Biochemist: The target is a DUF1659 domain-containing protein from Eubacteriales, possibly just one domain of it, and the binder is an 83-residue minibinder.

Target: MAVVKQPYSCSIKLRYQKGVNASGDPIFVNTTYSKAKVTATDQDLYDVATAINSLQNSALLGVYRADDSELINQ

Starting binder: EEYEEKFKKLMKFLVEKAFEIMEDDAAFILIQAVFDFFVNYYESLVDPDEKKKEEAIELMKEYKRLMKEYAKKHGLDDFWDLQ

Backbone model:
């Protein structure tokens, strides 16, 4: 028997700069868009993230994919 | 005008791609949240002339029409009517 990984959820996360605080330090924001399909390609997720950032007119700092998986002993 | 053209192009892309790669209700919510950034952008303009105001209103009406059409197509009419 072998342990296998079973993906069950996927999310897109964006990190961007919203502005600066009263001390002049950057304010960073992490936004998550949940319920992406586990079969979504990294390229499609990245393209959606960059389109969102372009519409926000913000400084995109990172695009992240978060996957959750179950480990199953078969 | 440049933002307007950018918005139309990117929103069309988002509508097509988001429903492909996300669950339907999540895709609709994402697209609606992005539209809210558009509304906030135009509402934040300082002293826009009447032509700019009219352009923003027309784009907003057209976008609301398209979102209502997509909500109907995806069986979300009751959600939209509650807003």
């Amino acid at each position: 028997m072998a342990v296998v990984k079973q993906p069950y959820s996927c999310s897109i996360k964006l990190r961007y700069q919203k502005g600066v605080n009263a001390s002049g330090d950057p304010i960073f924001v992490n936004t998550t868009y949940s319920k992406a399909k586990v079969t979504a390609t990294d390229q499609d997720l990245y393209d959606v993230a960059t389109a969102i950032n372009s519409l926000q007119n913000s400084a995109l700092l990172g695009v992240y994919r978060a996957d959750d998986s179950e480990l199953i002993n078969q | 005008e440049e933002y307007e053209e950018k918005f139309k192009k990117l929103m069309k892309f988002l509508v097509e791609k988001a429903f492909e790669i996300m669950e339907d209700d999540a895709a609709f919510i994402l697209i609606q949240a992005v539209f809210d950034f558009f509304v906030n952008y135009y509402e934040s303009l300082v002293d826009p002339d009447e032509k700019k105001k009219e352009e923003a209103i027309e784009l907003m009406k057209e976008y609301k029409r398209l979102m209502k059409e997509y909500a109907k197509k995806h069986g979300l009419d009751d959600f939209w009517d509650l807003q």

Where is the site?

Structural biologist: It spans a helical stretch of the target from Asp44 to Gln56, plus neighboring strand and loop residues, including Tyr33 to Lys37. Nothing here is measured: both the structures and the outcomes are computed. Each step is compared with the template, meaning the best design so far.

Biochemist: We begin with p.Asp25Glu. Asp25, in the binder's second helix, forms a salt bridge with target Lys35. What does a longer acid do?

Structural biologist: The edit is predicted to be harmless but no real help, so the template stays. Glu25 has no lasting contact with the target, which suggests this salt bridge contributes little.

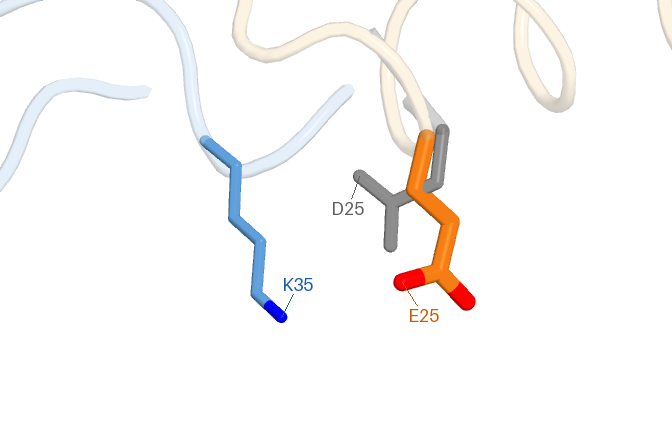
The p.Asp25Glu edit near target Lys35, with the old side chain gray, the new one orange and target residues blue. Here and below, any dashes link polar atoms that lie close in one sampled model; the discussion ignores those that don't recur across predictions.

Biochemist: Lys6, in the binder's first helix, lies against target Ser54 and hydrogen-bonds to its backbone. What about p.Lys6Phe?

Structural biologist: That is expected to be a much weaker binder, and we keep the template. The binder can no longer be placed reliably. A phenyl ring cannot replace lysine's hydrogen bond, which may be the cause.

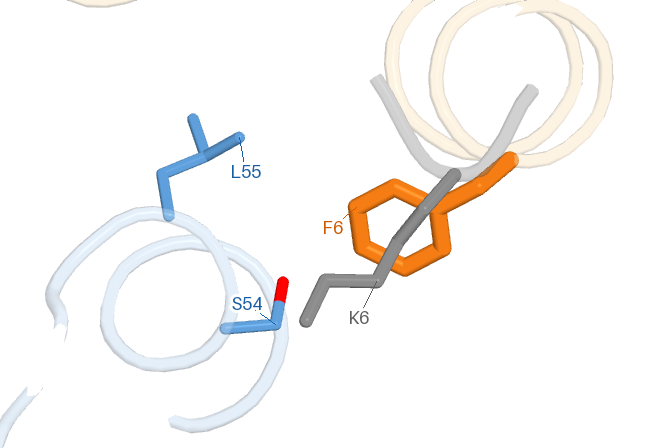
The p.Lys6Phe edit with target Ser54 and Leu55.

Biochemist: Farther along that helix is p.Lys17Ser. The lysine touches target Val48 and Asp44, forming a salt bridge with the latter.

Structural biologist: Predicted affinity decreases sharply, so the edit is dropped. No dependable binding mode emerges. Serine has neither the charge to pair with Asp44 nor the length to cover Val48, and either loss could matter.

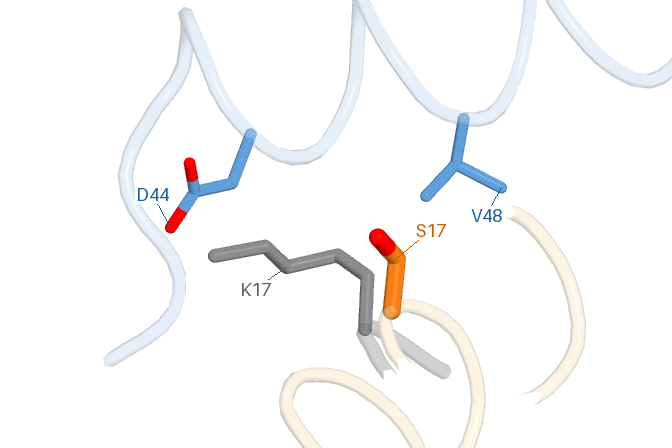
The p.Lys17Ser edit with target Asp44 and Val48.

Biochemist: Binder Glu20, near that helix's end, makes a backbone hydrogen bond to target Lys37 and sits close to the like charge of Asp44. How does p.Glu20Leu fare?

Structural biologist: It is predicted to diminish binding greatly and is not kept. The modelled placement becomes uncertain. Removing a repulsion sounds attractive, and the contacts don't explain this result.

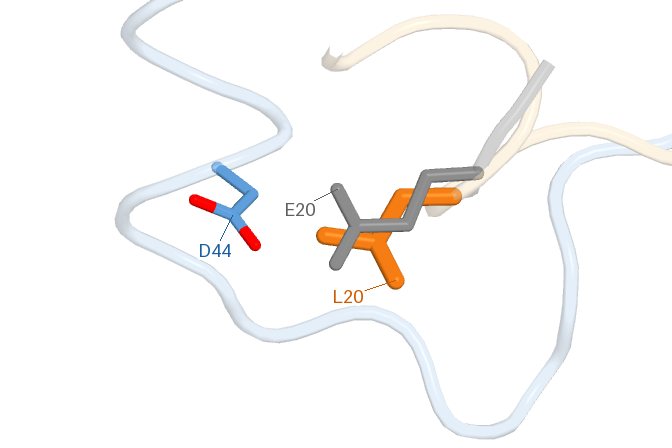
The p.Glu20Leu edit with target Asp44.

Biochemist: Then p.Phe13His, also in the first helix, where the phenyl ring rests on target Asp47, Val48 and Ala51?

Structural biologist: This is predicted to weaken binding, leaving the template unchanged. His13 only grazes Asp47 and Ala51, and binder Leu14 loses contact with Val48. The smaller, more polar ring probably covers this largely nonpolar patch less well.

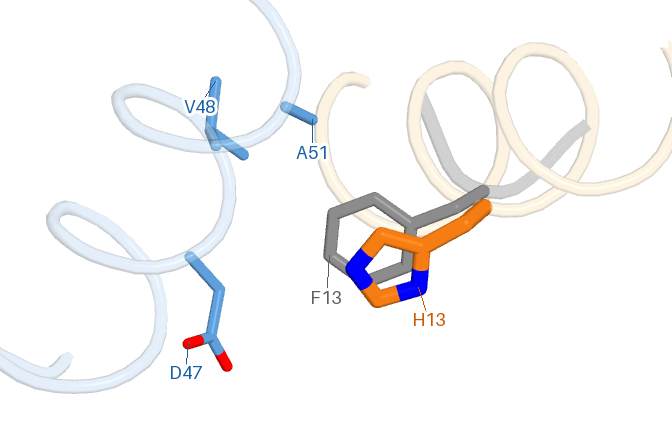
The p.Phe13His edit with target Asp47, Val48 and Ala51.

Biochemist: In the binder's loop between these helices, Glu23 leans on target Lys35, and their backbones share a hydrogen bond. What comes of p.Glu23Gln?

Structural biologist: We expect a weaker binder and pass it over. Gln23 retains both interactions, while the backbone hydrogen bond to target Lys37 shifts from binder Glu20 to Phe19. Perhaps the negative charge is useful beside the target's lysines, though Glu23 has no modelled salt bridge.

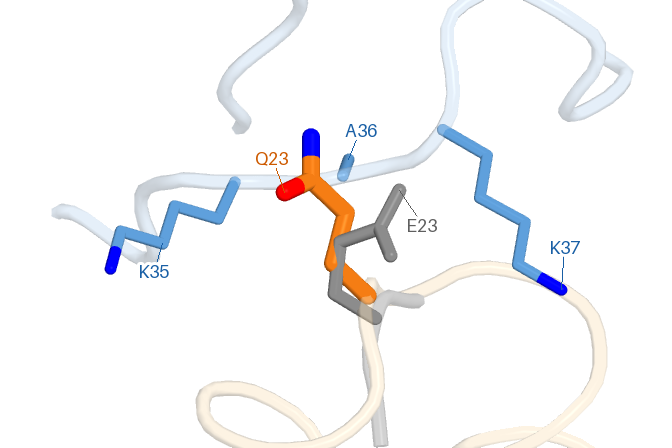
The p.Glu23Gln edit with target Lys35, Ala36 and Lys37.

Biochemist: Its loop neighbor, Met22, nestles against target Tyr33 and Ala36. And p.Met22Leu?

Structural biologist: The edit is predicted to be very harmful and is discarded. The complex has no trustworthy arrangement. Both residues are hydrophobic, so shape is the likely issue: flexible, unbranched methionine may fit where branched leucine cannot.

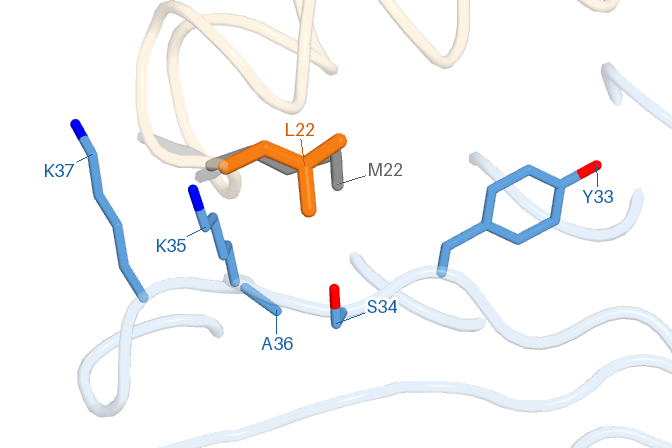
The p.Met22Leu edit with target Tyr33, Ser34, Lys35, Ala36 and Lys37.

Biochemist: Ile21 ends the binder's first helix, touching target Ala40, Asp44, Leu45 and Val48 and bonding backbone to backbone with Lys37. What does p.Ile21Val give?

Structural biologist: Predicted affinity decreases, and the template stands. Val21 keeps the same partners, and the other hydrogen bond to Lys37 again moves from binder Glu20 to Phe19. With one carbon fewer, valine may fill the space less snugly.

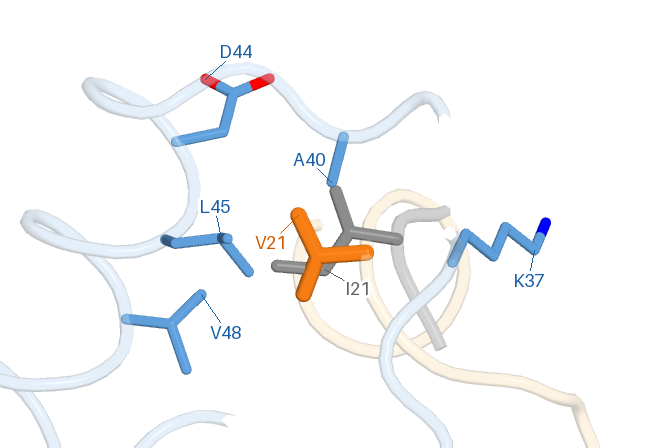
The p.Ile21Val edit with target Lys37, Ala40, Asp44, Leu45 and Val48.

Biochemist: Next is p.Leu10Asn, in the first helix. The leucine sits against target Ala51 and Leu55.

Structural biologist: That is predicted to boost binding substantially, and it becomes the template. Asn10 still touches both residues and adds a hydrogen bond to target Ser54. An amide plausibly suits this spot, where nonpolar surface borders a polar residue.

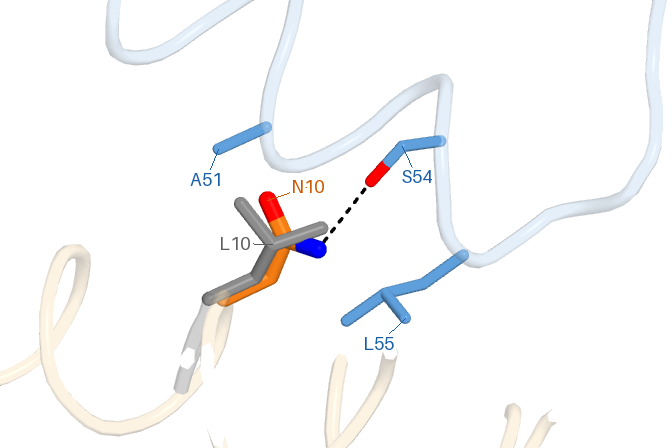
The p.Leu10Asn edit with target Ala51, Ser54 and Leu55.

Biochemist: With Asn10 in place, p.Glu20Leu comes up again. Glu20 still has its backbone bond to target Lys37 and still lies near Asp44.

Structural biologist: It is predicted to weaken binding here too, so Glu20 remains. Leu20 makes only glancing contact with Lys37, and binder Val34 parts from target Ile52. Leucine could make the same backbone bond in principle, so the effect in both backgrounds may be indirect, perhaps through how the helix end sits.

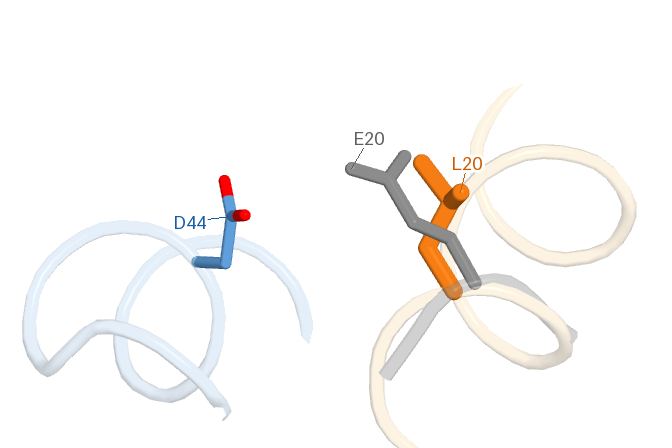
The p.Glu20Leu edit in the Asn10 template, with target Asp44.

Biochemist: In the binder's second helix, Leu30 meets target Tyr33 and Ile52. What follows from p.Leu30Glu?

Structural biologist: The variant is expected to be a far weaker binder and is set aside. Its position on the target is unresolved. Burying a carboxylate against an aromatic ring and an aliphatic side chain would probably cost too much in lost hydration.

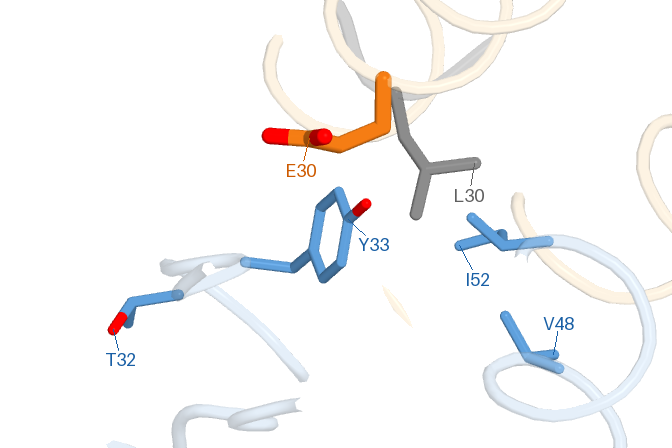
The p.Leu30Glu edit with target Thr32, Tyr33, Val48 and Ile52.

Biochemist: Back to binder Phe13, lying over target Asp47, Val48 and Ala51. How about p.Phe13Leu?

Structural biologist: Predicted affinity decreases, so phenylalanine stays. Leu13 just brushes Asp47 and Ala51, much as histidine did. Neither hydrophobicity nor a ring alone seems sufficient; the patch appears to prefer a broad, nonpolar face.

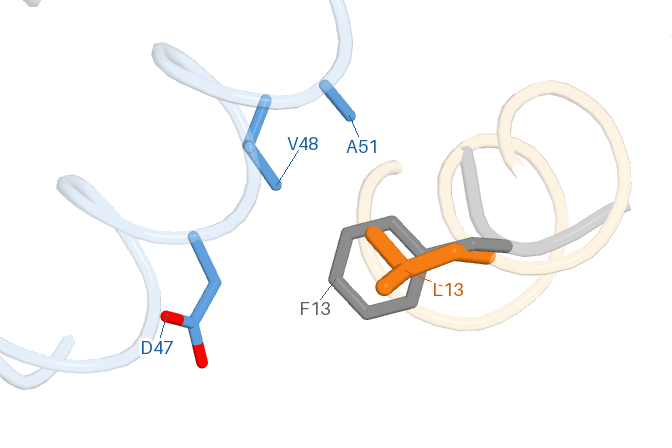
The p.Phe13Leu edit with target Asp47, Val48 and Ala51.

Biochemist: Phe37, in the binder's second helix, contacts target Ile52, Leu55 and Gln56 in this template. What is the effect of p.Phe37Asn?

Structural biologist: It is predicted to be harmful and isn't carried forward. Asn37 scarcely reaches Leu55 and Gln56, and binder Lys6 and Asn10 both lose their hydrogen bonds to target Ser54. The large ring may steady this whole end of the interface.

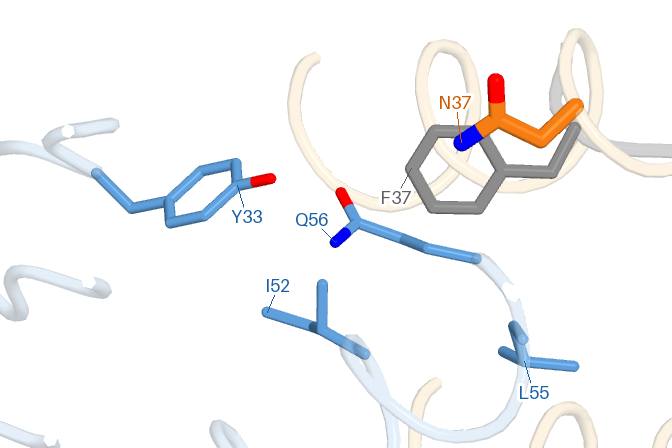
The p.Phe37Asn edit with target Tyr33, Ile52, Leu55 and Gln56.

Biochemist: Now p.Leu30Met, again replacing the binder leucine that adjoins target Tyr33 and Ile52.

Structural biologist: This is predicted to diminish binding, and Leu30 is retained. Met30 keeps those partners and adds Val48, while binder Met11 and Leu14 gain contact with target Leu55. However, binder Tyr3 leaves Leu55, and Lys6 and Asn10 lose their hydrogen bonds to Ser54. The longer side chain may shift the binder. Taken with the glutamate result, this suggests that both nonpolar character and shape matter here.

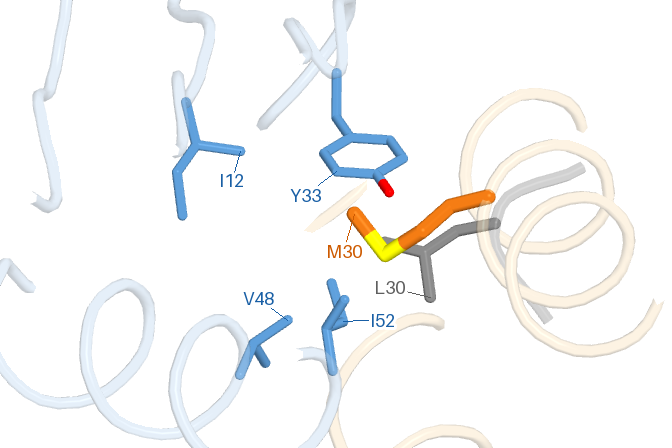
The p.Leu30Met edit with target Ile12, Tyr33, Val48 and Ile52.

Biochemist: Phe7, early in the binder's first helix, presses against target Leu55. Where does p.Phe7Met leave us?

Structural biologist: With a large decrease in predicted affinity, and the same template. Met7 still touches Leu55, but binder Lys6 loses its bond to the Ser54 backbone, and binder Val34 loses target Ile52. The rigid ring may brace the helices in a way that flexible methionine cannot.

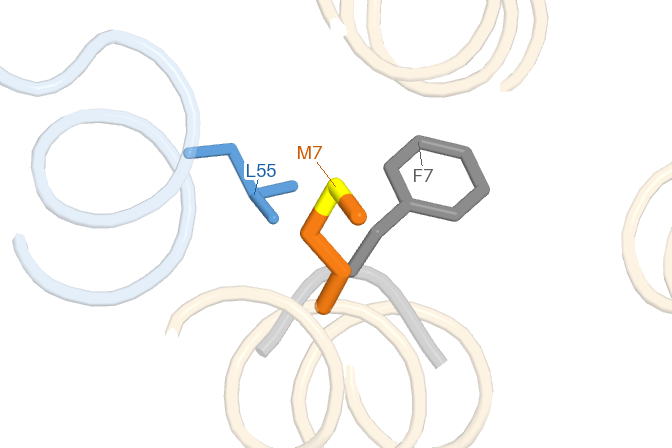
The p.Phe7Met edit with target Leu55.

Biochemist: Leu14, midway along that helix, contacts target Val48, Ala51 and Ile52. What about p.Leu14Ile?

Structural biologist: The edit is predicted to strengthen binding and joins the template. Ile14 touches only Ala51, and binder Glu23 gains contact with target Lys37. Meanwhile, Asn10 loses Ala51, Leu55 and its hydrogen bond to Ser54. Branching nearer the backbone may reseat the helix, but the contacts don't account for the gain.

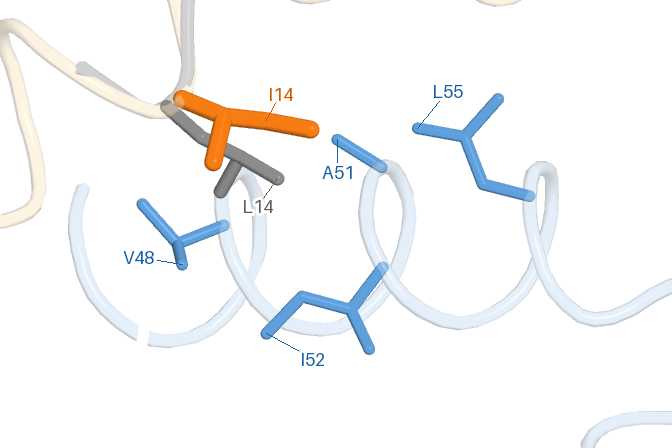
The p.Leu14Ile edit with target Val48, Ala51, Ile52 and Leu55.

Biochemist: Which design is best overall?

Structural biologist: The one carrying p.Leu10Asn and p.Leu14Ile. It is expected to be a much stronger binder than the starting design, and its interface is modelled with confidence.

Final binder: EEYEEKFKKNMKFIVEKAFEIMEDDAAFILIQAVFDFFVNYYESLVDPDEKKKEEAIELMKEYKRLMKEYAKKHGLDDFWDLQ

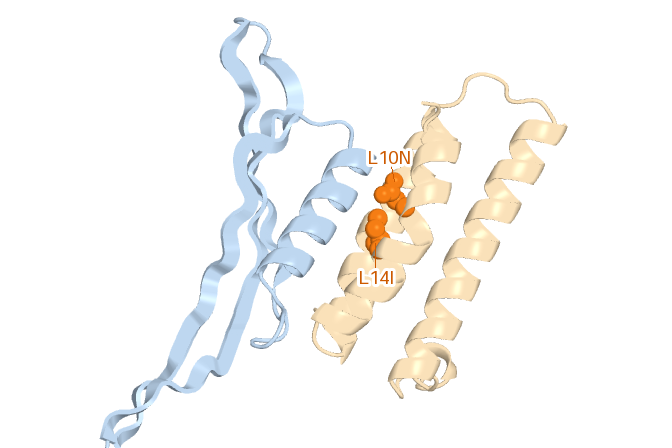
The whole final complex, with the target pale blue, the binder pale orange and the side chains that differ from the start as orange spheres.

Biochemist: So what does this target want from a binder?

Structural biologist: The predictions favor closely fitted nonpolar side chains along the target's helical stretch. On the binder, that means Phe13 over Val48 and Ala51, Phe7 and Phe37 around Leu55, and Ile21 by Leu45 and Val48. Leu30 and Met22 cover target Tyr33.

They also favor polar anchors: binder Lys17 paired with target Asp44, and binder Lys6 bonded to the Ser54 backbone and, in the final model, to Asn57. Binder Tyr3 bonds to the backbone of target Leu55, though it was never varied. Binder Ile21 and Glu23 hold the target's loop through backbone hydrogen bonds.

Asparagine is preferred to leucine at binder position 10, and isoleucine to leucine at 14, although Asn10's bond to Ser54 is absent from the final model and may not be the whole explanation. Glutamate is favored at 20 and 23, while position 25 accepts either acid.

The predictions argue against replacing the interface phenylalanines with smaller or more flexible residues, removing the anchoring lysines, or putting a charge at position 30. Even conservative swaps at 21, 22 and 30 lower predicted affinity, so shape appears to count as much as chemical class.